# Side-chain replacements in a minibinder against a Peptoniphilus ACT domain-containing protein

The starting design was a 90-residue minibinder whose β-strands lay against those of its target, an ACT domain-containing protein from Peptoniphilus. Nothing was tested at the bench: all structures and effects on binding were model predictions.

Target sequence: MKAVINIVGKDKVGIVHKSTGLLVKYGINIVDINQTIIDGYFNMIMIVDISKMSGSFDDLIHDYGKLEREIEVKIKVMHEDIFNAMHII

Starting binder sequence: SILDEIKKNAKNLISSFPFKVGGIEYEMEFYMFKVEKDGKKYLKELFVKTDKDGNKDVEADLYDYKTLKLVEKVLAYIDKDGNETEKVEQ

Binder residues I14, F17, F30, M32 and F47 covered a largely hydrophobic stretch of the target's sheet, including V4, V8, I38, I45, I47 and M78. Binder L43, Y65 and L68 gathered around target Y41, while F19 and K49 reached the helical target residue F83. Salt bridges joined binder K34 to target D39, and binder E59 and D61 to target K76. Every replacement below was made in the binder, and each design was compared with the best design so far.

## K49V + E59Q + D61N

The predicted effect of K49V + E59Q + D61N was strongly negative. K49, on the binder's third strand, had rested on target F83, and E59 and D61, on the fourth, had paired with target K76. The model could not place the variant reliably. Neutralizing both acids may have cost too much attraction to the lysine, although the shorter side chain at position 49 could also have contributed.

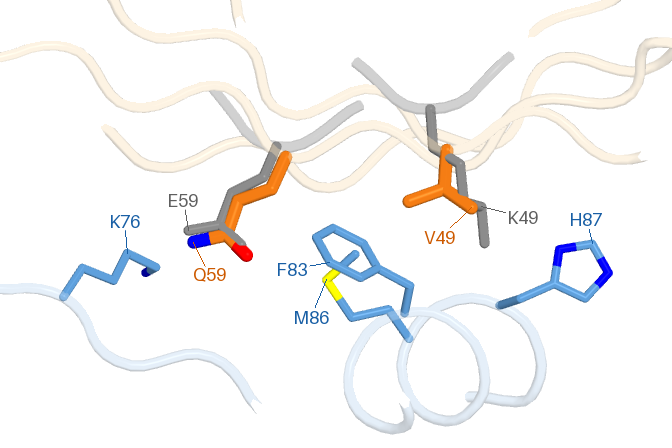
K49V and E59Q near target K76, F83, M86 and H87, with old side chains in gray, new ones in orange and target residues in blue. Only one of the repeated predictions is pictured each time, with dashes for its possible hydrogen bonds; the description keeps to bonds found in a majority of the models.

## K34R + L68Y

K34R + L68Y was predicted to impair binding severely. Binder K34, on the second strand, had formed a salt bridge with target D39, and the loop residue L68 had lain against target Y41. No dependable bound arrangement emerged. Arginine preserved the charge and tyrosine could in principle stack with another ring, so their added bulk was a possible, unconfirmed cause.

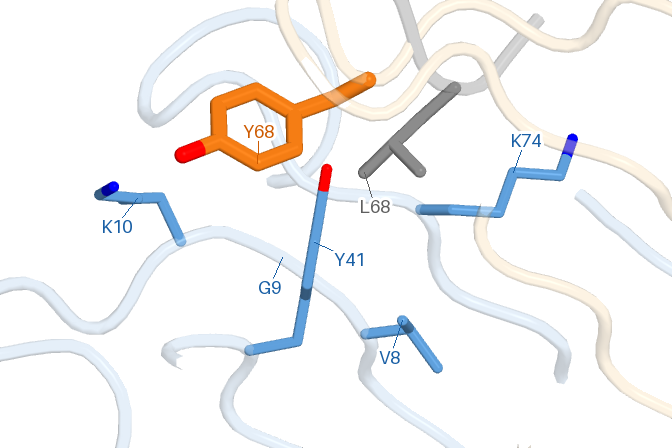
L68Y beside target V8, K10, Y41 and K74.

## F17D + D57N

F17D + D57N gave a predicted loss. F17, on the binder's first strand, had covered target I47, while D57, on the fourth, had touched target M86 and hydrogen-bonded to H87. The new complex was too uncertain to interpret. A carboxylate would be a poor partner for isoleucine, but its effect could not be separated from that of D57N.

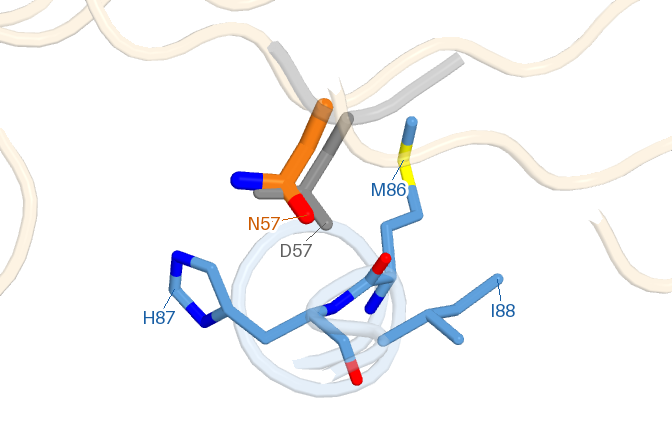
D57N next to target M86, H87 and I88.

## V21E + L75K

For V21E + L75K, the predicted effect was negative. Binder V21, on the first strand, had only grazed target E80, and L75, on the fifth, had made no persistent contact. These sparse contacts did not explain the result, and the variant's position on the target was unresolved. Repulsion between the new glutamate and target E80 was one possibility.

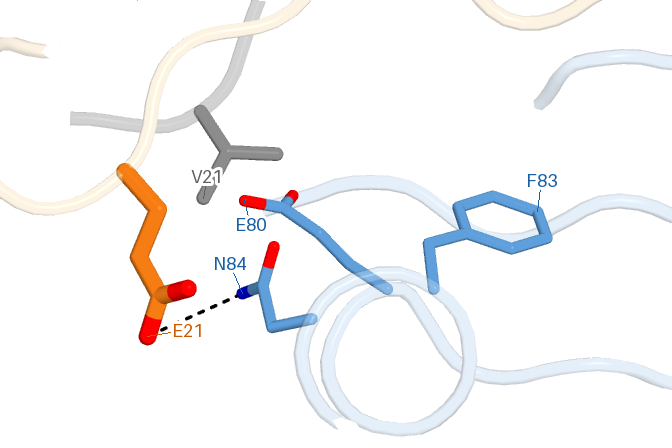
V21E near target E80, F83 and N84.

## S15T + Y63E + K66M

A large predicted loss followed S15T + Y63E + K66M. In the binder, first-strand S15 had met target N34, fourth-strand Y63 had lain along target K74, and the loop residue K66 had brushed target Y41. No credible docking was obtained. Glutamate offered K74 an opposite charge but removed a ring that could cover its aliphatic stem, perhaps an unfavorable trade.

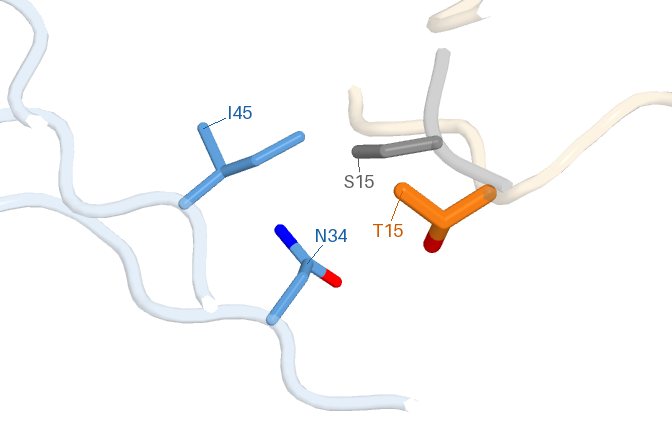
S15T beside target N34 and I45.

## A10P + S15K

A10P + S15K was predicted to improve binding, and it became the best design so far. Binder position 10, in a loop, stayed clear of the target as either residue. K15 retained the serine's contact with target N34, extended onto I45 and formed a salt bridge with D32. Elsewhere, binder F17 gained target V4 and M32 gained target Y41, while F19 left target F83.

Lysine seemed suited to this site because its methylenes could lie on the sheet while its amine reached the acid. Proline may also have helped by stiffening the loop. Both replacements were carried forward.

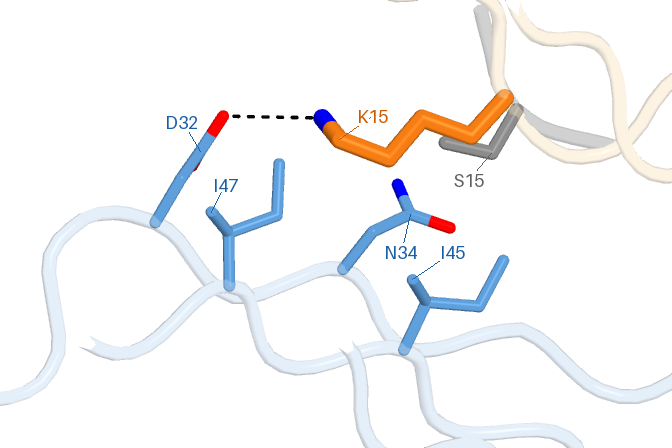
S15K among target D32, N34, I45 and I47.

## F17Y + F19L + L68H

The predicted effect of F17Y + F19L + L68H was sharply negative. On the binder's first strand, F17 had covered target V4 and I47, and F19 had met target K2, V4 and E80. The loop residue L68 had adjoined target Y41. With no trustworthy model of the complex, the added hydroxyl, the lost phenyl ring and the more polar loop all remained possible causes.

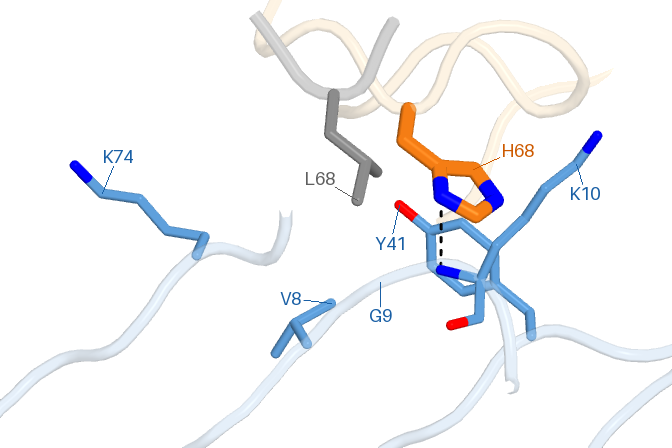
L68H near target V8, K10, Y41 and K74.

## D61Q

D61Q alone was predicted to impair binding. The binder's fourth-strand aspartate had formed a salt bridge with target K76, whereas glutamine scarcely reached that lysine. Binder F19 regained target F83 without making up the difference. This suggested that the charge at position 61 mattered, consistent with the earlier design containing D61N.

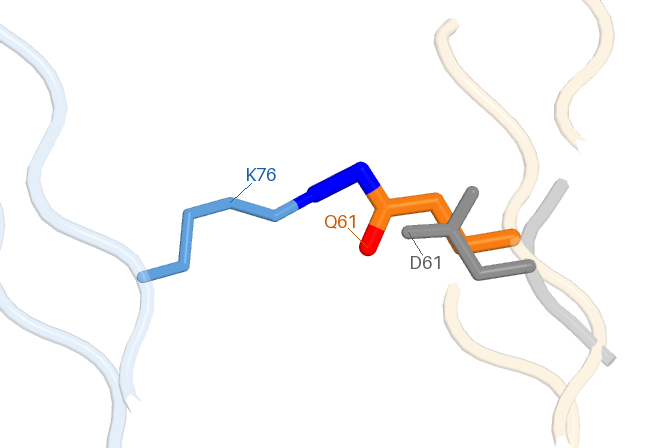
D61Q beside target K76.

## L43R

L43R produced a large predicted loss. Leucine, on the binder's third strand, had packed against target Y41; arginine contacted target V8 instead. Binder I14 also lost target T36 and N43, and F19 shifted from target V4 to F83. A new salt bridge between binder E45 and target K74 did not compensate. The long, charged side chain probably fitted this nonpolar patch poorly and disturbed packing farther along the sheet.

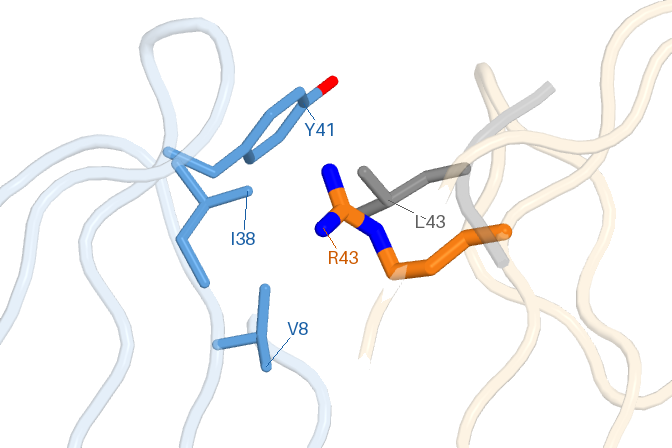
L43R among target V8, I38 and Y41.

## F19A + G22N

With F19A + G22N, the predicted effect was negative. Binder F19 had spanned target K2, V4 and E80, but alanine held no lasting contact. In the nearby binder loop, position 22 merely exchanged a glancing contact with target E80 for one with N84. Binder K49 gained a hydrogen bond to the backbone of target F83, and M32 lost target Y41. Removal of the ring was the likelier cause, although glycine's flexibility may also have mattered.

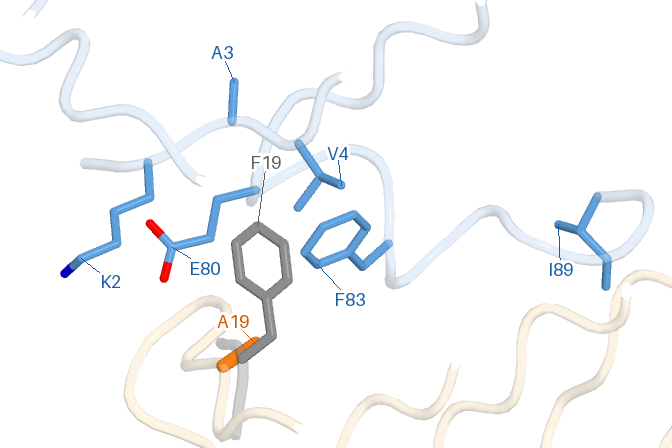
F19A near target K2, V4, E80 and F83.

## I14H + F47D + L68S

I14H + F47D + L68S was predicted to impair binding. On the binder's first strand, H14 kept target T36 and N43 and added a hydrogen bond to the latter, but gave up isoleucine's contacts with target I38 and I45. On the third strand, D47 turned packing against target K76 into a salt bridge, and binder E45 paired with that lysine too. The binder's loop residue S68 still touched target Y41.

Meanwhile, binder F30 lost target V4, and M32 lost target V8 and Y41. The new polar interactions apparently could not repay the lost hydrophobic coverage.

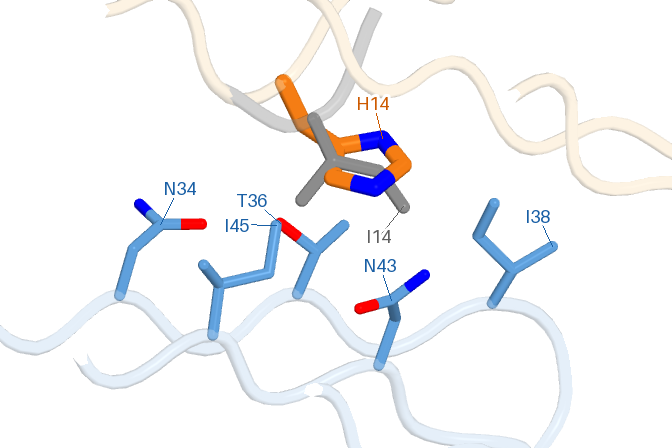
I14H among target T36, I38, N43 and I45.

## F19Y + K66I

The outcome for F19Y + K66I was a predicted loss. Tyrosine at binder position 19 retained target E80 but not K2 or V4, and binder F30 lost target N6. Position 66, in a binder loop, only skimmed target Y41 before and after. The hydroxyl may have displaced the ring. Together with the leucine and alanine variants, this pointed toward phenylalanine at position 19, although none was tested alone.

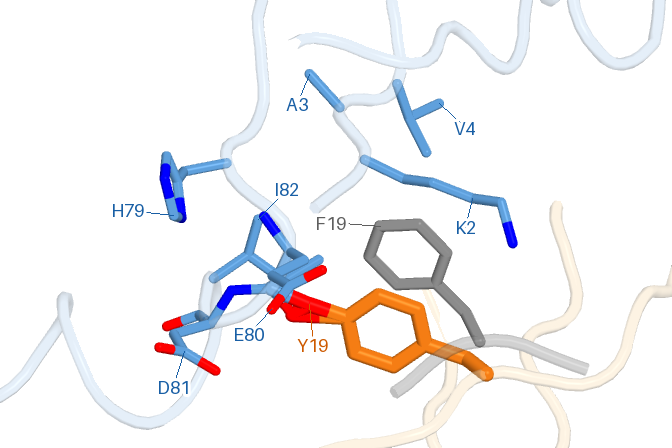
F19Y near target K2, V4 and E80.

## K15I

K15I had a negative predicted effect. Isoleucine on the binder's first strand preserved packing against target N34 and I45 but could not form the salt bridge with D32. Binder F30 lost target N6 and M32 lost target Y41, while K49 bonded to the backbone of target F83 and L75 reached target I88. This single replacement supported a contribution from lysine itself, most plausibly through its charge.

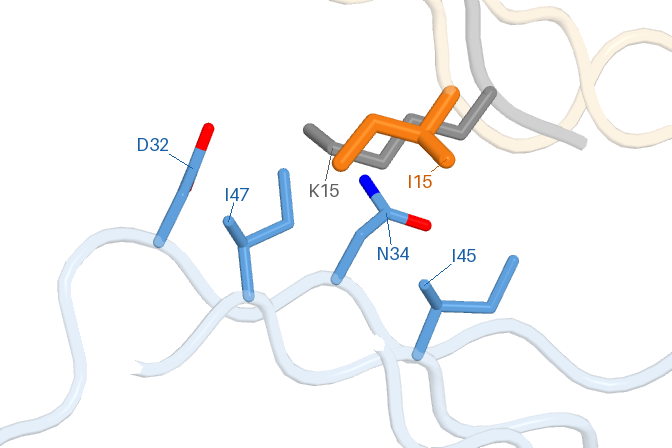
K15I among target D32, N34, I45 and I47.

## Y65W

Y65W gave a predicted gain and was carried forward in the new best design so far. In this binder loop, tyrosine had hydrogen-bonded to the side chain and backbone of target D39. Tryptophan packed against D39 instead, keeping both the packing and the backbone hydrogen bond with target Y41. Its broader ring presumably covered enough surface to outweigh the lost bonds.

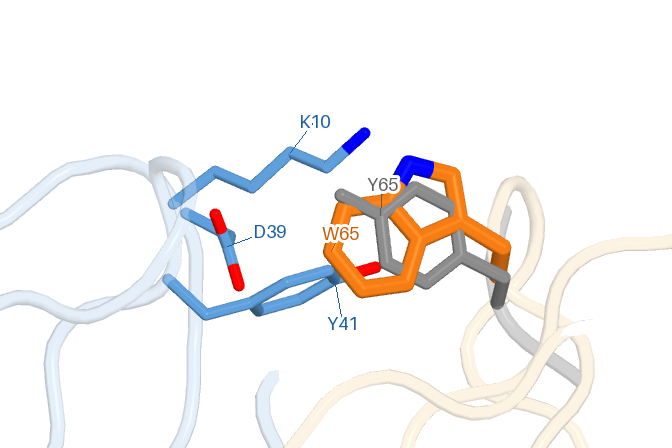
Y65W beside target K10, D39 and Y41.

## L43R + Y63K

L43R + Y63K was predicted to impair binding markedly. Binder L43 had rested on target Y41 and binder Y63 on target K74, and the variant had no reliable placement. Lysine at position 63 would face a like charge, but L43R had already caused a large predicted loss alone, leaving the contribution of Y63K unknown.

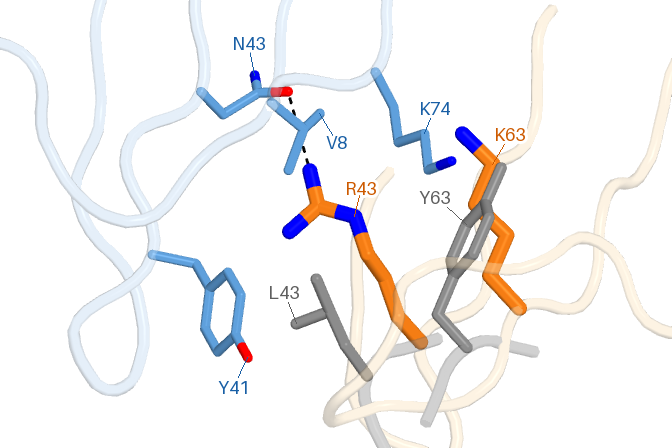
L43R and Y63K near target V8, Y41, N43 and K74.

## Y26F + F30L + E59W

The predicted effect of Y26F + F30L + E59W was positive, and all three replacements were kept. On the binder's second strand, F26 reached target F83 where tyrosine had made no stable contact, while L30 retained target I45 but relinquished V4, N6 and M78. On the fourth strand, W59 exchanged the salt bridge to target K76 for packing against I82, F83 and I88.

Binder E45 now paired with target K76 and hydrogen-bonded to N6, and F17 gained target I45. Binder I14, V21 and F47 lost target I45, F83 and K76, respectively. Aromatic coverage around the target's helix plausibly drove the predicted gain, though no replacement was isolated.

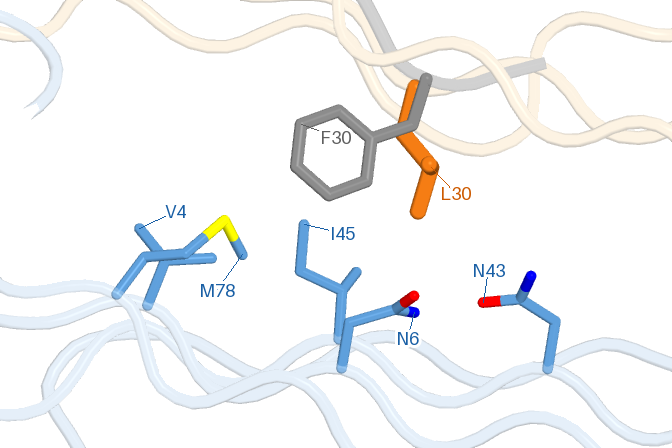
F30L among target V4, N6, I45 and M78.

## The resulting binder

The best design overall combined A10P + S15K + Y26F + F30L + E59W + Y65W. Its interface was modelled with confidence, and its predicted binding was far better than that of the starting design.

Final binder sequence: SILDEIKKNPKNLIKSFPFKVGGIEFEMELYMFKVEKDGKKYLKELFVKTDKDGNKDVWADLYDWKTLKLVEKVLAYIDKDGNETEKVEQ

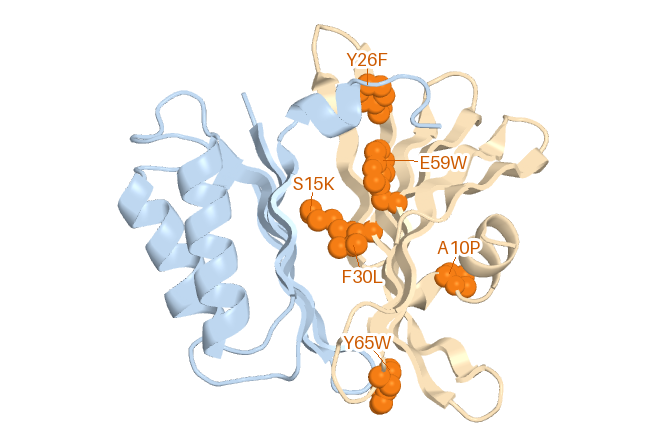
The whole final complex, with the target in pale blue, the binder in pale orange and side chains that differ from the start as orange spheres.

## What the predictions favored

The predictions favored nonpolar coverage of the target's sheet by binder I14, F17, F19, L30, M32 and F47. Around target Y41, they favored leucine at binder position 43 and tryptophan at 65, with L68 and Y63 retained beside target K74. Aromatic residues at binder positions 26 and 59 appeared to suit the patch around target F83, although that evidence came from a combined change.

Charge was favored where it met a specific partner: binder K15 with target D32, and binder D61 with target K76, which also paired with binder E45. The clearest replacements to avoid were arginine at binder position 43 and uncharged substitutes for K15 or D61. Combined changes also argued against replacing F19 or putting polar residues at binder positions 14, 17 and 47. Extra hydrogen bonds or salt bridges did not bring a predicted gain in the designs that gave up substantial hydrophobic packing.